# A nanobody interface with caltractin

## The starting design

The target is caltractin, a calcium-binding EF-hand protein, from Chlamydomonadales. The binder is a nanobody, numbered sequentially along its chain rather than by an antibody scheme. All structures and outcomes here are computational predictions from a structural model, not experimental measurements.

Target sequence: MTAKMGERDSREEIIKAFRLFDDDGSGTITLKDLRRVAKELGENLTDEELQEMIDEADRDGDGEINEEEFIRIMKKTSLF

Starting nanobody: QVQLQESGGGVVGPGGSLRLACAFSGRTSDVGIVAWFRQTPGEERDFVAAINRLFGVTSYGDFVEGRFTITRDNAKNTVNLQMNFLKPEDTADYYCAASRSWLYPHHFDYWGQGTQVTVSS

Here is the predicted structure of the unmutated complex.
């Protein structure tokens, strides 16, 4: 087994995380999805803070985080 | 506003294991991403591992080579670093750091005091 499995597994791990948060299968992570997960984690994040997360990731300005945007911001490689 | 406290450092033989813990307190909404760094005297800090507390996504420095695992326990406000197959070159002060960003760590706002890991040859 080699370190190369970590790179491929990392992308698959990110996609799995996206799908868990996109509970209704809409293809995007919304403010509602973020609010739900933050509450489950016990964090008192305000809607303003959650919206800032969306704004940081949302390159096409549709107000939500699609899978491509999620992968881009979550990757640690030089492609970031 | 946020305090980070490392624990779990110590002395171990080559091939051994240690588990570091980073406990954070205070304004936990400012603790979006937690990372471990290490430093030897006279050297720059090296990135070891990071975890996003909301999404659970992890990243590791190249030298880790699958030997370390970072995990989170949001109920206990801790992030842990399991270090296996330790080598003498892993000897360093290990620092926990936190970024207020919940997506991408532009910089780390809070730092712990460090815990020493020594792997004797």
């Amino acid at each position: 087994m080699t370190a190369k499995m970590g790179e491929r597994d990392s992308r698959e791990e990110i996609i799995k995380a996206f799908r868990l948060f996109d509970d209704d299968g809409s293809g995007t992570i919304t403010l509602k999805d973020l609010r739900r997960v933050a509450k489950e984690l016990g964090e008192n994040l305000t809607d303003e803070e959650l919206q800032e997360m969306i704004d940081e990731a949302d390159r096409d300005g549709d107000g939500e985080i699609n899978e491509e945007e999620f992968i881009r911001i979550m990757k640690k490689t030089s492609l970031f | 506003q946020v305090q980070l406290q490392e624990s779990g450092g110590g002395v171990v033989g080559p091939g051994g294991s240690l588990r570091l813990a980073c406990a954070f307190s205070g304004r936990t909404s400012d603790v979006g991403i937690v990372a471990w760094f290490r430093q030897t005297p006279g050297e720059e800090r090296d990135f070891v591992a990071a975890i996003n507390r909301l999404f659970g996504v992890t990243s590791y420095g190249d030298f880790v080579e699958g030997r370390f695992t970072i995990t989170r326990d949001n109920a206990k406000n801790t992030v842990n670093l399991q270090m296996n197959f330790l080598k003498p070159e892993d000897t360093a002060d290990y620092y926990c750091a936190a970024s207020r960003s919940w997506l991408y760590p532009h910089h780390f706002d809070y730092w712990g005091q460090g815990t020493q890991v020594t792997v004797s040859s």

The nanobody sets its CDR2 loop against a hydrophobic face of the target's helices. Its L54 lies against target V37, A38, L41 and M53, its F55 against target F21, L34, F70 and M74, and its V57 against target I14 and M74. In CDR3, W102 covers target E43, L45 and M53, L103 meets target M53, E56, A57 and I73, and Y104 rests on target I73 and F80.

Polar contacts border this patch. The target's E43 forms a salt bridge with nanobody R53 and a hydrogen bond with T28, while the target's E56 hydrogen-bonds to H106. Every mutation below is in the nanobody, and each mutant is built on and compared with the best design so far, initially this one.

## CDR3 around the target's M53

The first mutant combines S to A at position 59, L to Y at position 103 and P to A at position 105, and it ranks about level with the start. Y103 adds a hydrogen bond to the backbone of target M53, A59 reaches target M5, and A105 grazes target T77 and L79. The pose shifts, letting T58 bond to target E13 but breaking the bond from H106 to target E56. Gains and losses may cancel, and the mutant is not kept.

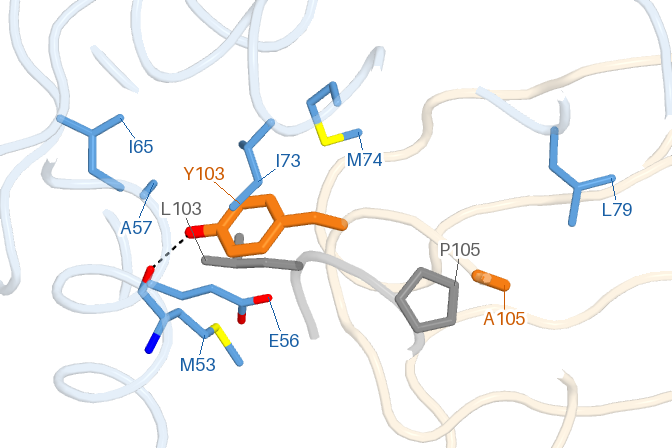
L to Y at position 103 and P to A at position 105 near target M53, I73 and L79, with old side chains gray, new ones orange and target residues blue. Dashes in these pictures mark polar contacts in a single prediction; a bond that most other predictions lack is treated as absent in the text.

W to F at position 102 is predicted to impair binding. The smaller ring would probably cover less of target E43, L45 and M53, but the model cannot place the mutant reliably, so the cause is uncertain.

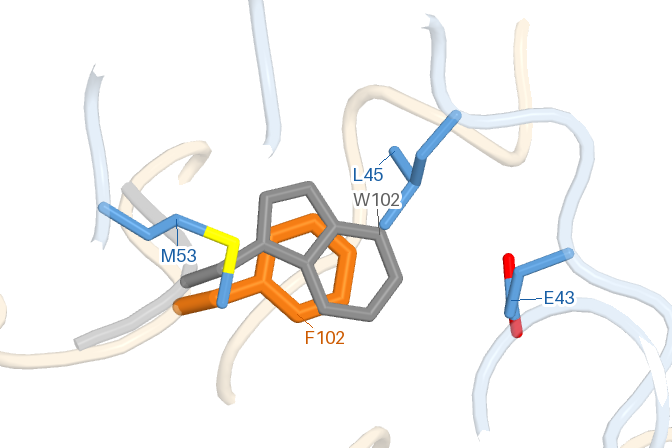
W to F at position 102, beside target E43, L45 and M53.

Alone, L to Y at position 103 leaves predicted binding essentially unchanged. Tyrosine retains the leucine's partners, reaches target M74 and bonds to the backbone of target M53. Again the pose shifts and H106 loses target E56, which may offset the gain. The starting design stays.

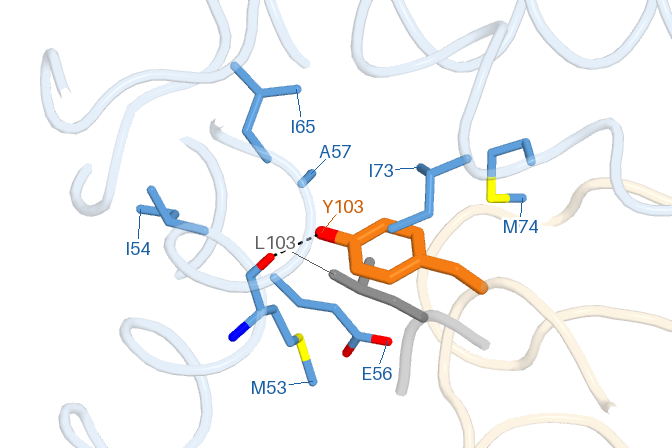
L to Y at position 103, among target M53, E56, A57, I73 and M74.

## CDR1 and CDR2

With T to D at position 28, N to Q at position 52 and V to I at position 57, the predicted effect is negative. No dependable pose emerges. Aspartate in CDR1 could repel target E43, formerly the threonine's partner, and the larger CDR2 residues could crowd target M74, but these effects cannot be separated.

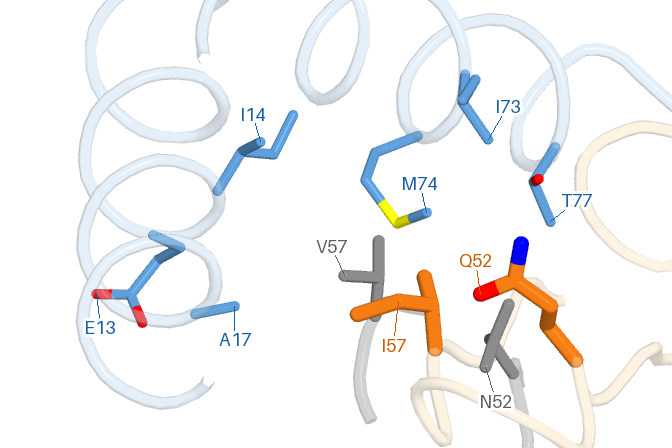
V to I at position 57 and N to Q at position 52, near target I14, M74 and T77.

N to H at position 52 makes no appreciable difference to the ranking. Asparagine only brushes target M74, whereas histidine sits against both M74 and T77. The extra contact brings no evident benefit and is not retained.

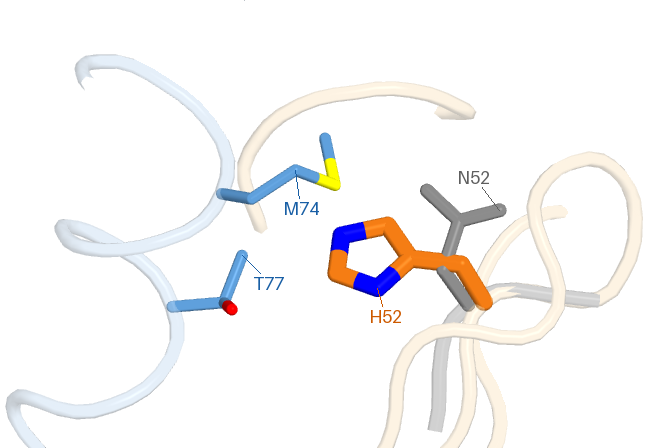
N to H at position 52, next to target M74 and T77.

A mutant with L to T at position 54, F to V at position 55 and G to R at position 56 is predicted to bind far worse. Its placement is unresolved. Shortening L54 and F55 plausibly empties the hydrophobic patch around target F21, L34, V37 and F70, although arginine in place of a flexible glycine may also distort the loop.

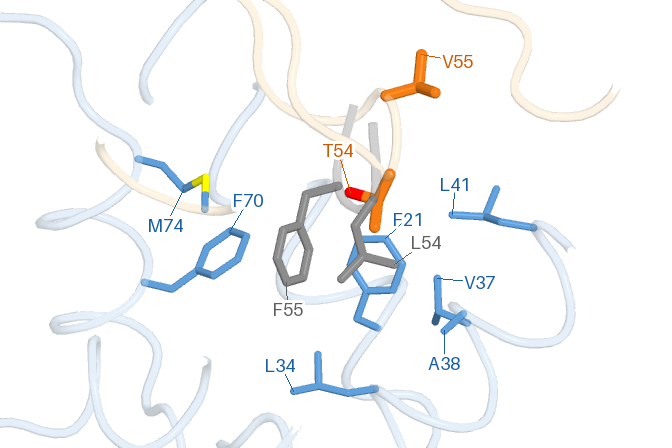
L to T at position 54 and F to V at position 55, laid onto the earlier pose near target F21, L34, V37 and F70.

N to K at position 52 ranks lower. The model finds no convincing arrangement, perhaps because a long, charged side chain suits the nonpolar surroundings of target M74 poorly.

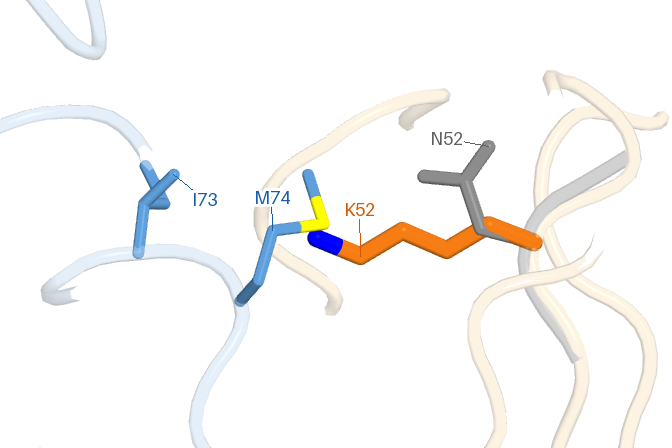
N to K at position 52, laid onto the earlier pose beside target I73 and M74.

Together, S to R at position 29 and G to S at position 56 are predicted to diminish binding. S29 lies at the fringe of target E43, L45 and E49, where arginine might seem to complement the charge. Yet the pose becomes uncertain, and either the added bulk or the lost glycine could be responsible.

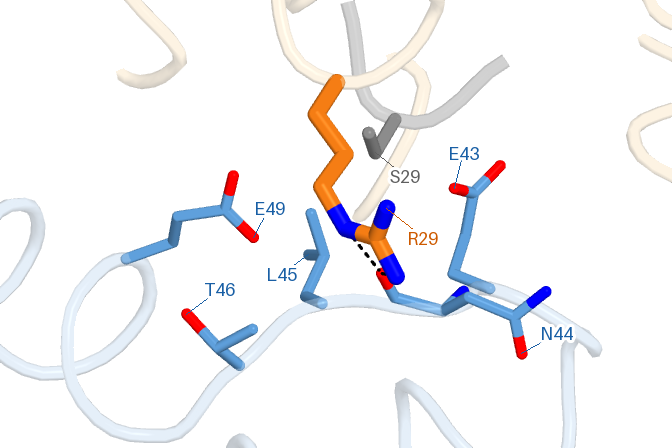
S to R at position 29, near target E43, L45 and E49.

## The CDR3 aromatics and the CDR2 edge

For Y to P at position 104, the predicted effect is negative. Proline removes the ring that rests on target I73 and F80 and restricts the backbone. Either could explain why the mutant has no well-defined pose.

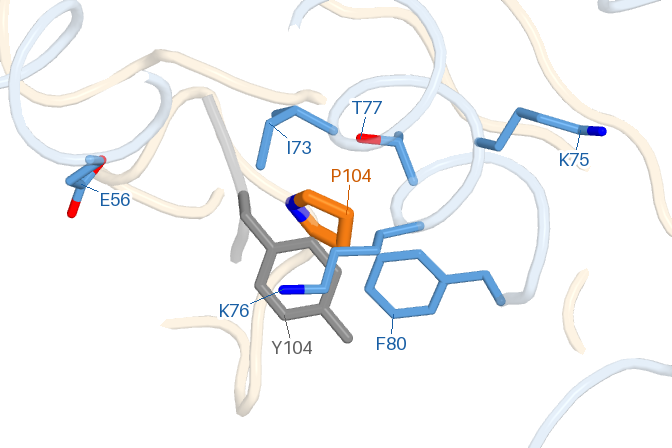
Y to P at position 104, near target I73, K76 and F80.

Pairing L to I at position 54 with W to F at position 102 is predicted to impair binding. Both original residues touch target M53, and the mutant cannot be placed with confidence. F102 is already unfavorable alone, so this says little about isoleucine.

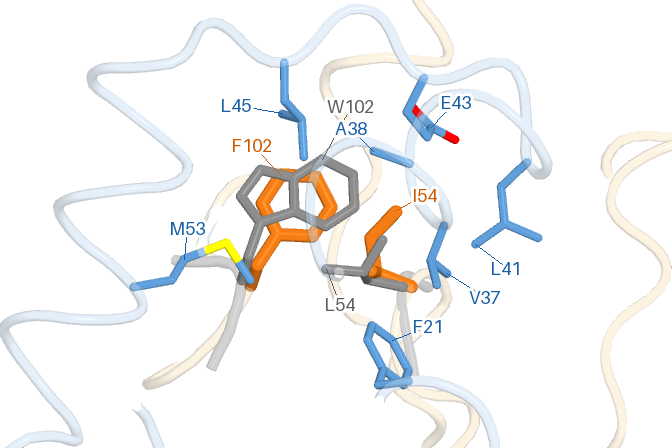
L to I at position 54 and W to F at position 102, around target L41, L45 and M53.

The mutant carrying W to Y at position 102 and H to D at position 106 ranks lower. It shrinks the ring over target L45 and M53 and replaces the partner of target E56 with a like charge. Without a trustworthy pose, both explanations remain tentative.

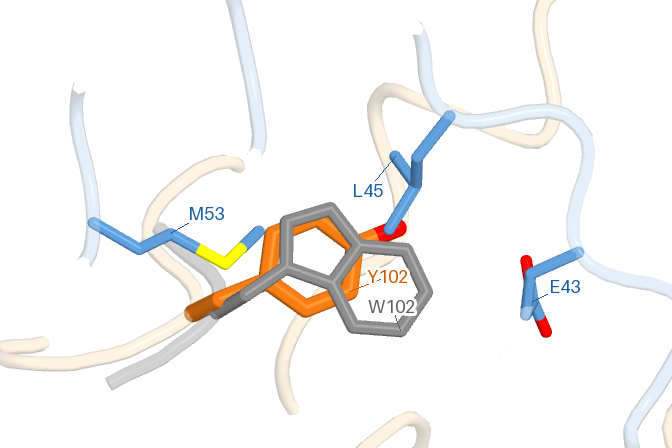
W to Y at position 102, beside target E43, L45 and M53.

T to R at position 58 is predicted to bind about as well as the start. Arginine turns a glancing contact into a salt bridge with target E13, but such a pair at the rim may gain little over contact with water. The starting design remains the best design so far.

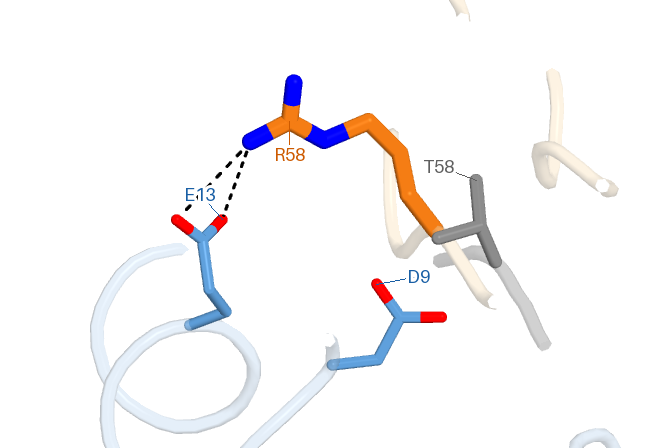
T to R at position 58, near target D9 and E13.

## CDR3 positions 103 to 108

L to Y at position 103 together with F to W at position 108 is predicted to improve binding. Y103 bonds to the backbone of target M53 as before and now also reaches target F70. W108 meets target L79, whereas F108 had no stable partner. In the shifted pose, nanobody F47 and A50 also meet L79 and I33 meets target F80, while F55 leaves target M74 and H106 loses its bond to E56.

Because Y103 alone is neutral, W108 makes the difference in this pairing, probably by helping to hold the target's C-terminal tail. This mutant becomes the best design so far.

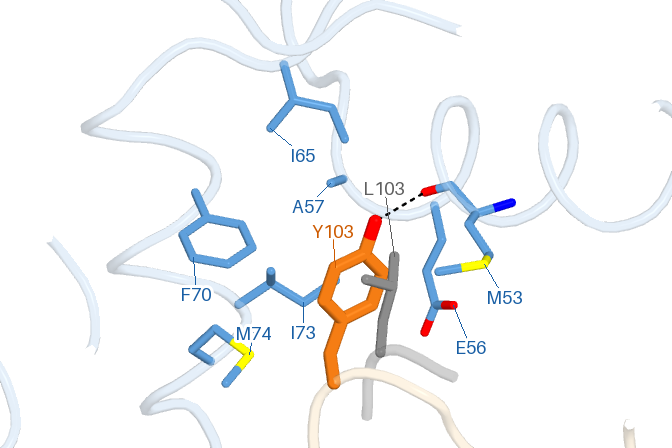
L to Y at position 103, among target M53, A57, F70, I73 and M74.

Y to F at position 103 with P to D at position 105 ranks far lower. Lacking the hydroxyl, F103 cannot bond to the backbone of target M53, and it also loses target A57 and F70. D105 lies against target T77 instead of L79. Nanobody I33, A50 and N52 release the tail, although F47 gains target F80. Either mutation may drive the decline.

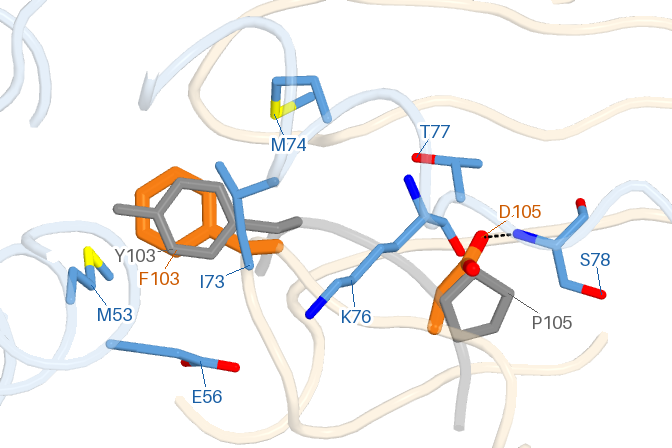
Y to F at position 103 and P to D at position 105, near target M53, I73 and T77.

## CDR2 and neighboring loops

N to S at position 52 is predicted to diminish binding sharply. In the current pose, asparagine rests on target F80. The serine mutant has no reliable placement, and the contacts do not explain so large an effect.

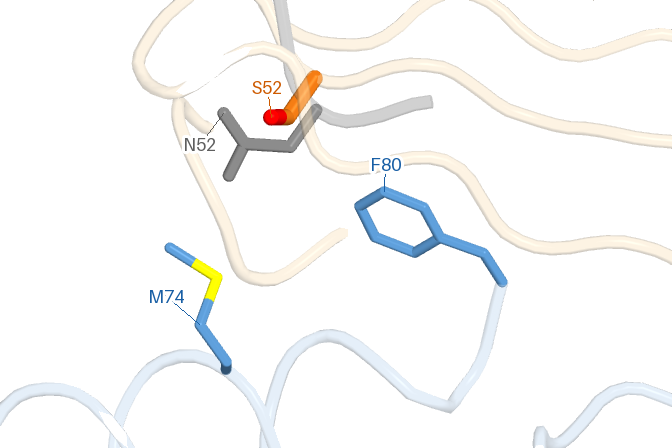
N to S at position 52, beside target M74 and F80.

With S to D at position 59 and Y to V at position 104, the predicted effect is strongly negative. S59 now bonds to the backbone of target L79, while Y104 bonds to target K76 and lies along I73 and T77. The mutant's pose is indeterminate, possibly because both holds on the target's C-terminal region are disturbed.

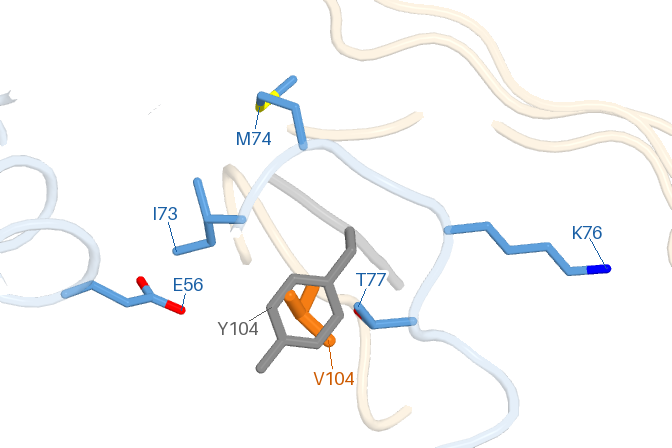
Y to V at position 104, near target I73, K76 and T77.

Combining S to G at position 29, L to S at position 54 and G to S at position 56 is predicted to impair binding severely. Glycine cannot keep the side-chain bond to target E49, and serine is a small, polar substitute for leucine against target F21, A38 and M53. No credible pose is found, and the individual contributions are unknown.

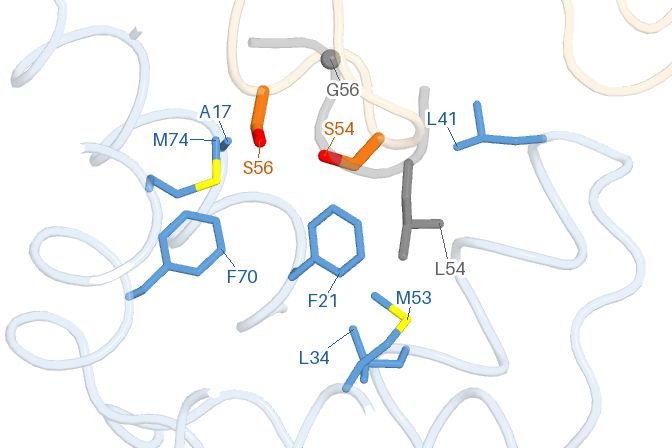
L to S at position 54 and G to S at position 56, laid onto the earlier pose near target A17, F21 and M53.

## The CDR3 tip and position 52

A mutant with W to Y at position 102, P to A at position 105 and H to D at position 106 is predicted to boost binding. Y102 keeps the tryptophan's contacts with target L45 and M53. A105, which unlike proline has a backbone NH, makes a backbone hydrogen bond to target T77. D106 only skims T77, replacing a histidine that had largely left target E56. Nanobody I33 gains target L79, while Y104 loses its bond to target K76, T58 its bond to target R8, and S59 its packing against L79.

Y102 and D106 were unfavorable together in the starting design, so A105 or the shifted pose may account for the reversal. All three mutations carry forward.

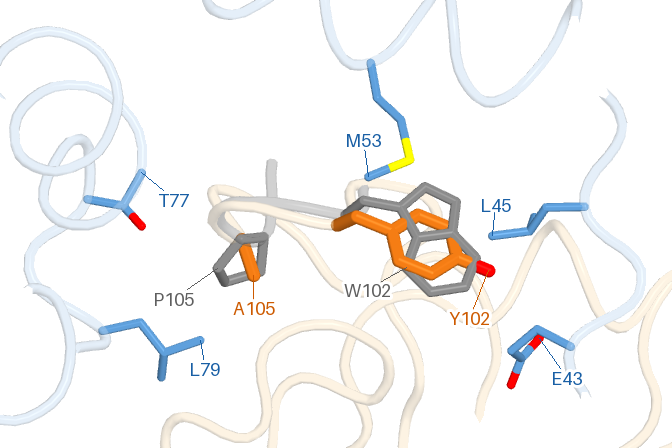
W to Y at position 102 and P to A at position 105, near target L45, M53, T77 and L79.

On this background, N to S at position 52 ranks higher and is kept. Serine touches target F80 as asparagine does, and framework A75 gains a backbone-to-backbone hydrogen bond with target L41. The local contacts do not explain why the same mutation fared so poorly before, but its effect evidently depends on the intervening CDR3 changes.

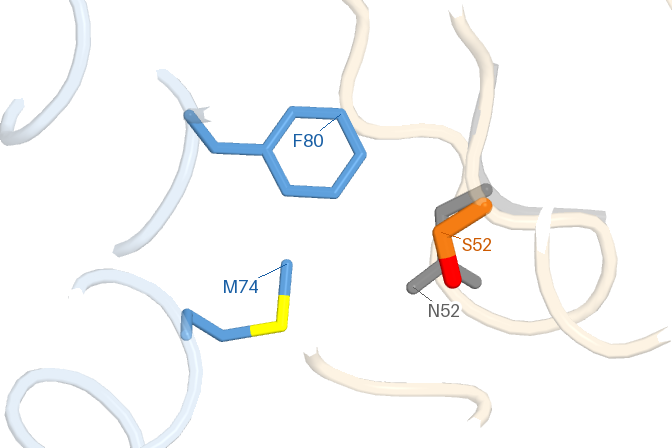
N to S at position 52, with target M74 and F80.

## The resulting complex

This last mutant is the best overall, with a confidently modelled interface and far better predicted binding than the start. It differs by S52, Y102, Y103, A105, D106 and W108.

Final nanobody: QVQLQESGGGVVGPGGSLRLACAFSGRTSDVGIVAWFRQTPGEERDFVAAISRLFGVTSYGDFVEGRFTITRDNAKNTVNLQMNFLKPEDTADYYCAASRSYYYADHWDYWGQGTQVTVSS

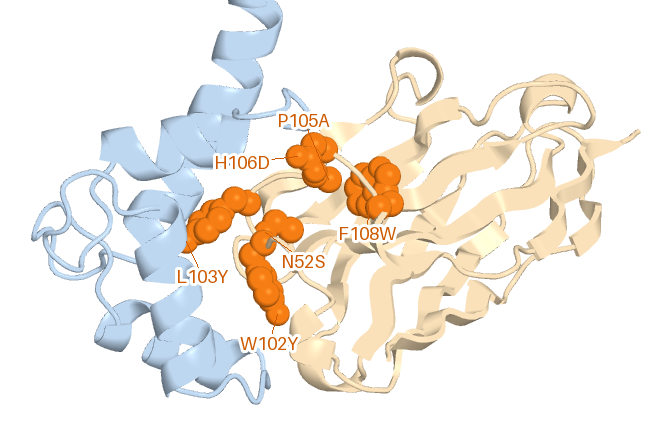
The final complex, with the target pale blue, the nanobody pale orange and side chains that differ from the start as orange spheres.

## What the target wants

The predictions favor large hydrophobic side chains at nanobody positions 54 and 55, against target F21, L34, A38, M53 and F70. In CDR3 they favor tyrosine at 103, which combines packing with a bond to the target's M53 backbone, and aromatic rings at 102, over target L45 and M53, and 104, along target I73. The clearest attributable gain is W108 alongside Y103, where target L79 and F80 are enclosed with help from nanobody I33, F47 and A50.

At the rim, the favored design pairs R53 with target E43, S29 with E49, T58 with E13 and the A105 backbone with T77. An extra salt bridge from position 58 offers no predicted benefit.

The predictions argue against lysine at 52, phenylalanine at 102 and proline at 104. Less certainly, since they appear only in combinations, they disfavor shrinking 54 or 55, replacing G56 and removing the Y103 hydroxyl. S52 and the pair Y102 and D106 are favored only on a remodelled CDR3, so they should be reassessed whenever their surroundings change.